# A nanobody against a ferric uptake regulation protein

The target was the ferric uptake regulation protein from Rhodospirillales: MPVAKEYSMGFSPRTETLLSRASALCEGRGARLTELRRQVLGLILDREAPTGAYDLLDQLRSTRHGAAPPTVYRALEFLQEQGLVHKLERLSAFVGCLADEDHDHAAQFFICRTCGRVTELEDAELAHALEDAAKRLGFRLGKATIEAEGQCAACAGTQGGVA

The starting binder was a nanobody (VHH) of 120 residues: QVQLVESGGGMVQPGGSLRLSCAASGFTSTDSYDSWVRRAPGKGPEWVSDINYDGSSIWYADSVKGRFTISRDNAKNTLYLQMNSLKPEDTALYYCARFDFEDDDEIQHWGQGTQVTVSS

Modelled complex:
């Protein structure tokens, strides 16, 4: 079966840009963002909501017959190791991590309990505060991620504005 | 020569327990995932649980969470599925599978299956 799809999965221009950056990041570390890894990452980045492994598998099967849960789990394992995705344990789902390369920024994720929407923030002041706290403890900070849950503006505006 | 052999199936009443085993031989890779997959009568395959080589990544289907536990013993090269609080809908032929990886290359190995029947 031909061609149908050498054209990648048709991700949005924003996602294609992020995938190129991710590929360059991996290459600079001596790792490869292989076609499978790229496809899985693109599926996660092209959604503005957390994506579960089942959803990833279903979508991946449209272009890769024979894909099975371990196919997805193995790709996710690599992506987490590279810091390109983060697993939200409360949701059993994955989001892209926009942290630049190995920069000092701690990725910050705000999770709405009501609708499940996740907003990623890269606030340097929050990252510095975390670093400062770690210094006070004598803790050498490695990879850091901040998760906070609450209610997004849209859900708060519907009257239910409860924490 | 690569081989996966399941055992431990049988007949059990609802609420009972069984432990399935999958003996593996001929494997040398430590970059792998193992799975339990079941096929109920008249249905397609259903993925039950997955575990990576060192046990650091484990997944369960919602229908079995809290009742089934996957584990492996690398010294014996054996995969296990402990099944508690069994229900009639757990009746199926249970297969173990191993997924060996080499970059994007994925090699799947399957056993012949062991029958689990839950009925009163």

The site centred on a target helix bearing Pro69, Pro70, Thr71, Tyr73, Arg74 and Glu77, with a neighbouring patch around Thr34 and Leu36. The nanobody met it with all three complementarity-determining regions (CDRs) and its framework residue Trp47. Residues are numbered sequentially along each chain, without an antibody scheme.

All structures and binding effects described here were computed rather than measured. Each mutant was built from and compared with the reference, the best design up to that point.

## The helix face and target Arg74

With tyrosine in place of Phe101, the binder was predicted to hold the target about as firmly. In CDR3, the phenylalanine had rested against target Pro70 and Arg74, whereas the tyrosine kept only Arg74. Elsewhere, binder Glu106 gained packing against target Thr71, and binder Asp50 lost its hydrogen bond to target Tyr73. These changes may have offset one another, and the starting design remained the reference.

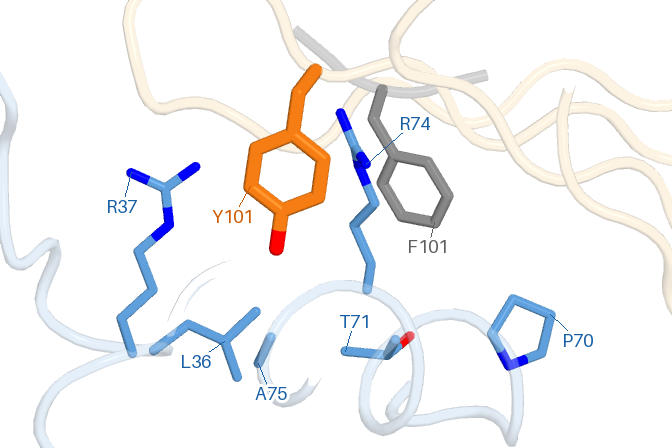
Tyrosine (new, orange) in place of Phe101 (old, gray), with target residues including Pro70, Thr71 and Arg74 in blue. The close-ups each come from a single predicted structure, whose polar contacts are dashed; some don't hold up in repeat predictions, and the text doesn't count them.

Tryptophan in place of Tyr33, together with phenylalanine in place of Ser57, gave better predicted binding. In CDR1, the tryptophan kept the tyrosine's contacts with target Pro70 and Tyr73 and extended to Arg74 and Glu77. In CDR2, Phe57 lay against target Tyr73, where serine had lacked a steady partner. Target Tyr73 also exchanged its hydrogen bond with binder Asp50 for one with binder Trp59. Broader aromatic coverage of the helix probably helped, although neither mutation could be credited alone. This double mutant became the reference.

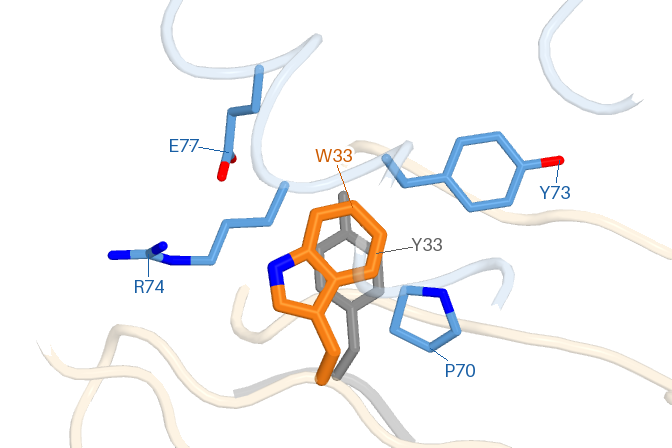
Tryptophan in place of Tyr33, with target Pro70, Tyr73, Arg74 and Glu77.

## CDR3 and the target loops

The mutant with glycine in place of Asp103 was classed as neutral for predicted affinity and was not kept. It lost a salt bridge to target Arg32, and binder Asp104 lost a backbone hydrogen bond to target Arg64. The backbone hydrogen bond from position 103 to target Arg74 survived, as it required no side chain. The salt bridge therefore appeared dispensable.

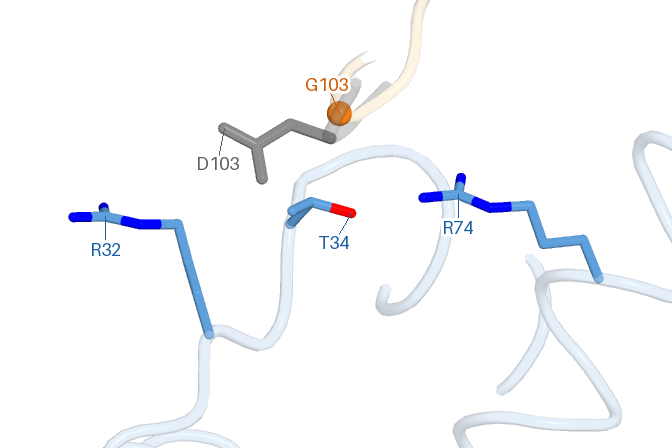
Glycine in place of Asp103, with target Arg32, Thr34 and Arg74.

With tryptophan in place of Asp104, the modelled binder held the target far less firmly. The aspartate had hydrogen-bonded to target Thr34 and to the backbone of Glu35 and Leu36. A small carboxylate suits the start of a helix, where backbone amides lack partners, and a bulky indole probably could not substitute. The mutant could not be placed reliably on the target, so its contacts were unknown.

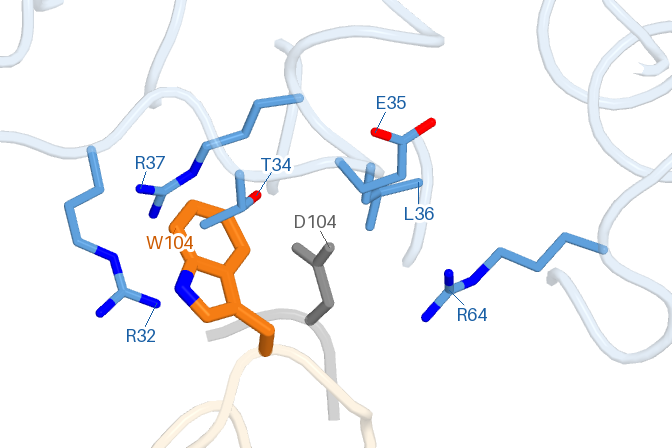
Tryptophan in place of Asp104, overlaid on the reference pose near target Thr34, Glu35 and Leu36.

Threonine in place of Gln108 gave much worse predicted binding. The glutamine had only grazed target Gly66, yet the mutant had no dependable binding orientation. So slight a contact did not explain so large a loss.

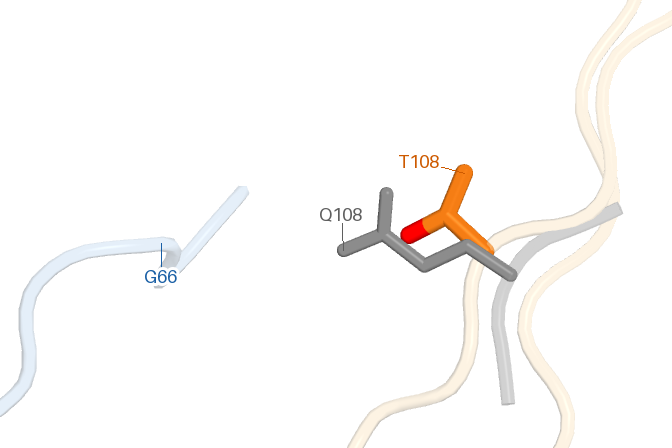
Threonine in place of Gln108, overlaid on the reference pose near target Gly66.

The mutant with leucine in place of Glu106 was computed to be strongly affinity-reducing. The glutamate had formed a hydrogen bond with target Thr71, which a hydrocarbon side chain cannot do. That loss may have contributed, but no trustworthy complex emerged to show it.

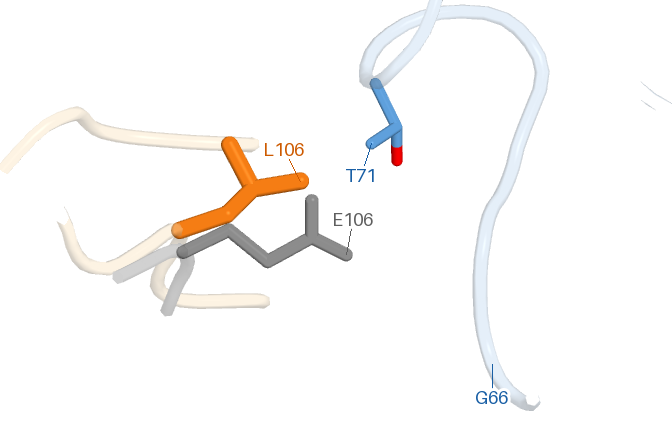
Leucine in place of Glu106, overlaid on the reference pose near target Gly66 and Thr71.

With tryptophan in place of Phe99 and leucine in place of Asp104, the binder was expected to hold the target far less firmly. Phe99 had sat against target Ala68 and Pro70, while Asp104 had supplied the polar network around target Thr34. The mutant's placement was uncertain. Losing that network was a plausible cause, but the effect of the larger ring could not be separated from it.

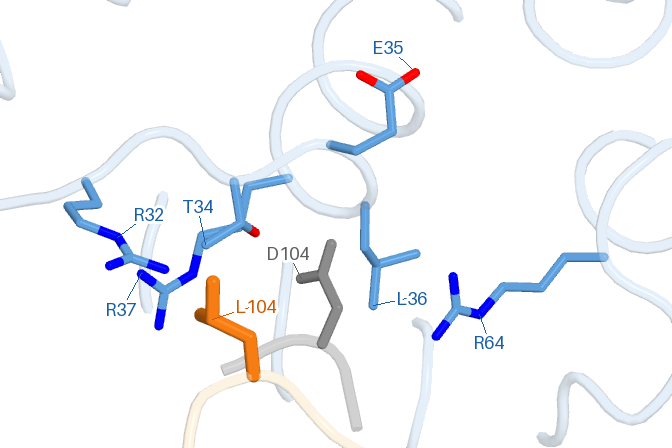
Leucine in place of Asp104, overlaid on the reference pose near target Thr34, Glu35 and Leu36.

For asparagine in place of Asp104, the prediction was worse binding. The amide still touched target Thr34 and found a hydrogen bond to target Arg37, but the aspartate's hydrogen bonds disappeared. CDR1 also lost packing against target Arg74 and Glu77. Because asparagine is close to aspartate in size, the comparison suggested that the carboxylate itself mattered. The reference kept Asp104.

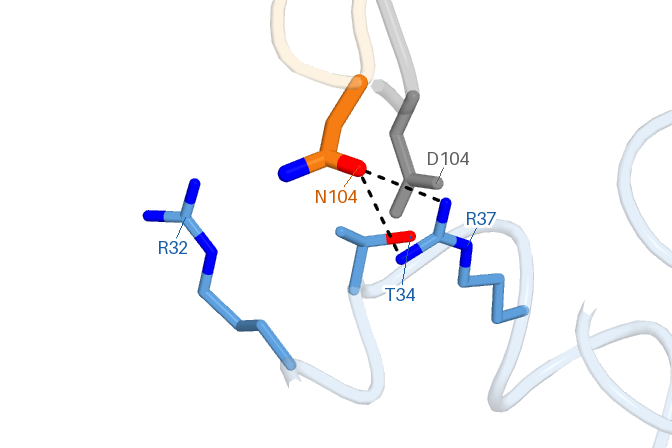
Asparagine in place of Asp104 near target Arg32, Thr34 and Arg37, with the reference overlaid on the mutant pose.

## Around target Thr71, Arg74 and Glu77

The mutant with leucine in place of Asp31 and tyrosine in place of Asn52 was predicted to be strongly affinity-reducing. Asp31 had formed a salt bridge with target Arg74, and Asn52 a hydrogen bond with target Glu77. No convincing arrangement was found for the mutant, and disruption of either polar pair, or both, could have been responsible.

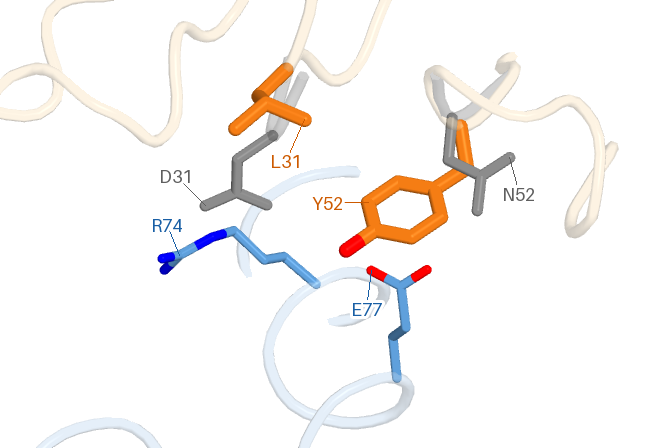
Leucine in place of Asp31 and tyrosine in place of Asn52, overlaid on the reference pose near target Arg74 and Glu77.

With tyrosine in place of Glu106, the binder held the target less firmly in the prediction. The tyrosine leaned on target Thr71 and hydrogen-bonded to the backbone of target Gly66, but the hydrogen bond to Thr71 was gone. Binder Asp104 also lost its bonds to target Glu35 and Arg64, suggesting that the ring disturbed the neighbouring part of CDR3.

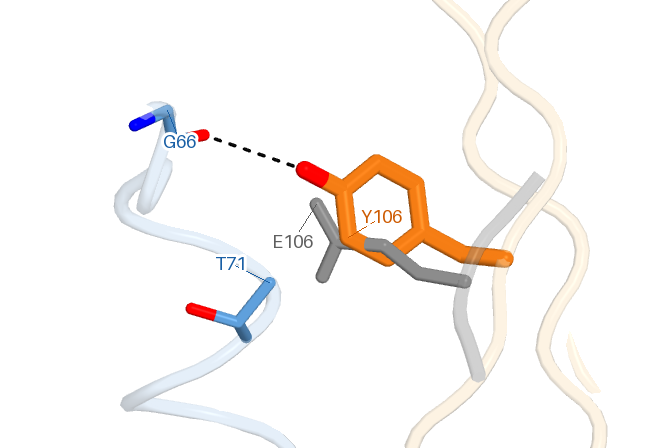
Tyrosine in place of Glu106, with target Gly66 and Thr71.

Serine in place of Asp31, combined with leucine in place of Glu106, gave worse computed binding. The serine lost the salt bridge to target Arg74, and the leucine touched target Thr71 without a hydrogen bond. The binder shifted, bringing its Trp47 and Asp50 to target Arg61 and drawing its Trp33 off target Arg74 and Glu77. Why this pair fared less badly than Leu106 alone remained unclear.

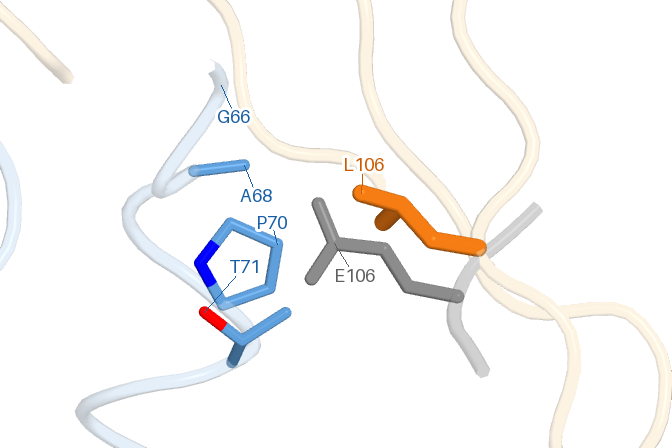
Leucine in place of Glu106, with target Gly66, Ala68, Pro70 and Thr71.

The mutant with isoleucine in place of Phe57 was modelled as affinity-reducing. The isoleucine gave up the ring's contact with target Tyr73 and merely brushed target Glu77, while binder Trp33 and Asn52 both lost contact with that glutamate. Hydrophobicity alone seemed insufficient, perhaps because a short, branched chain lacked the ring's reach and flat face.

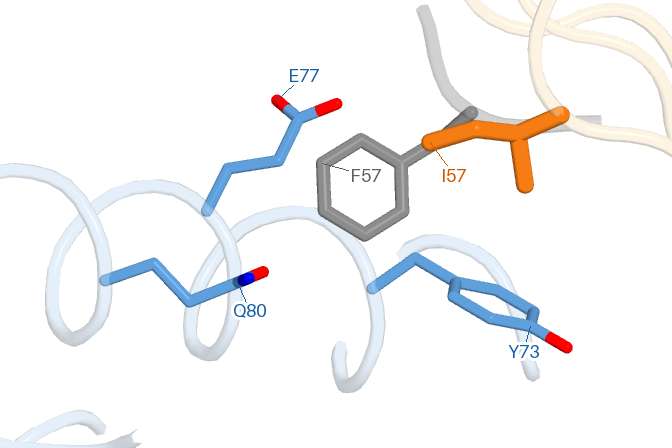
Isoleucine in place of Phe57, with target Tyr73, Glu77 and Gln80.

With glycine in place of Ser56 and arginine in place of Phe101, the binder was predicted to hold the target far less firmly. Ser56 had made only glancing contact with target Glu77, whereas Phe101 had nestled among target Pro70, Thr71 and Arg74. A positive charge beside Arg74 may have been unfavourable, but the complex was too uncertain to interpret, and the glycine could also have contributed. The reference was unchanged.

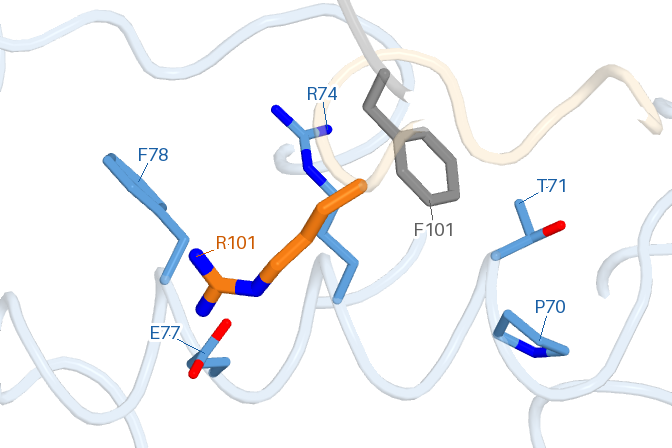
Arginine in place of Phe101, overlaid on the reference pose near target Pro70, Thr71 and Arg74.

## The CDR2 side of the interface

Alanine in place of Asp54 gave better predicted binding. Neither residue made a steady contact with the target, so the contacts did not explain the gain. An effect on CDR2 conformation or longer-range electrostatics was possible. This mutant became the reference.

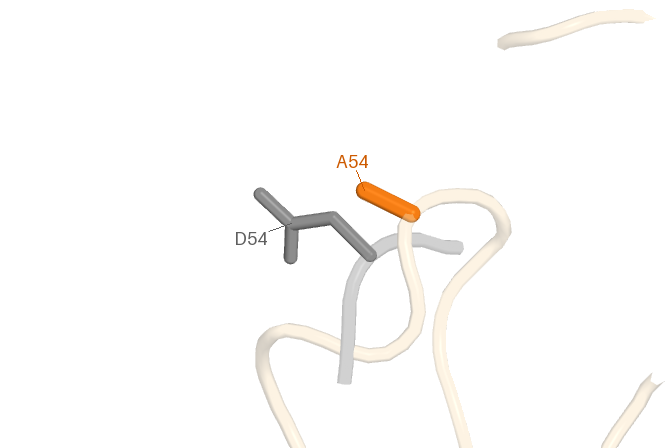
Alanine in place of Asp54, with no target residue close enough to be drawn.

The mutant with phenylalanine in place of Asp50 was computed to be affinity-enhancing and was kept. The aspartate had lain against target Pro70 and Tyr73, no longer making its original hydrogen bond. Phenylalanine retained both neighbours and added target Pro69. A nonpolar ring probably suited this surface better than a carboxylate did, even though binder Phe101 lost its packing against target Pro70, and binder Asp31 kept only its salt bridge to target Arg74.

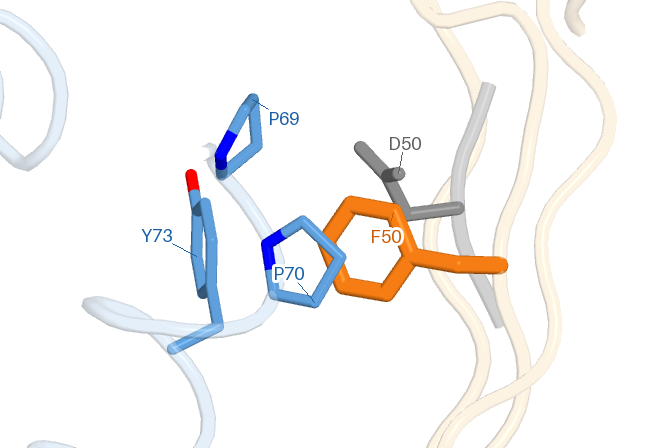
Phenylalanine in place of Asp50, with target Pro69, Pro70 and Tyr73.

## The interface as a whole

The best design carried Trp33, Phe50, Ala54 and Phe57: QVQLVESGGGMVQPGGSLRLSCAASGFTSTDSWDSWVRRAPGKGPEWVSFINYAGSFIWYADSVKGRFTISRDNAKNTLYLQMNSLKPEDTALYYCARFDFEDDDEIQHWGQGTQVTVSS

Its predicted binding was far better than that of the starting design, and its interface was modelled with moderate confidence.

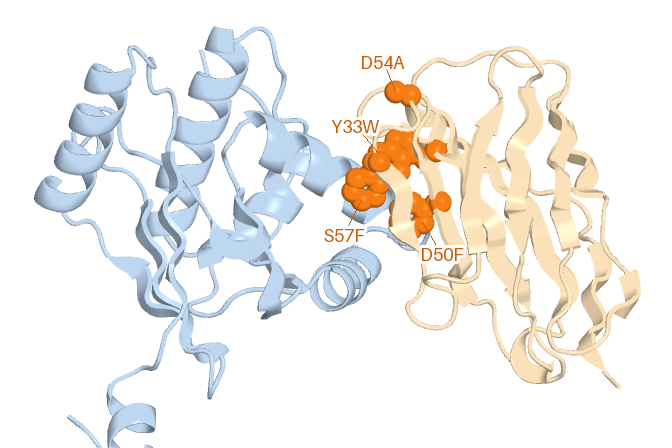
The final complex, with the target pale blue, the binder pale orange and the side chains that differ from the start as orange spheres.

The predictions favoured an aromatic surface over the target stretch from Ala68 to Arg74, supplied by binder Trp33, Trp47, Phe50, Phe57, Trp59, Phe99 and Phe101. Single mutations supported phenylalanine most directly at positions 50 and 57. Beside that surface, the predictions favoured binder Asp104 against target Thr34 and the adjacent backbone, and binder Glu106 against target Thr71. Binder Asp31 and Asn52 supplied polar partners for target Arg74 and Glu77, although neither was tested alone.

The binder tolerated tyrosine at 101 and glycine at 103, and alanine was preferred to aspartate at 54. The predictions argued against removing the carboxylates at 104 or 106, against isoleucine at 57 and threonine at 108, and, less certainly, against a positive charge at 101.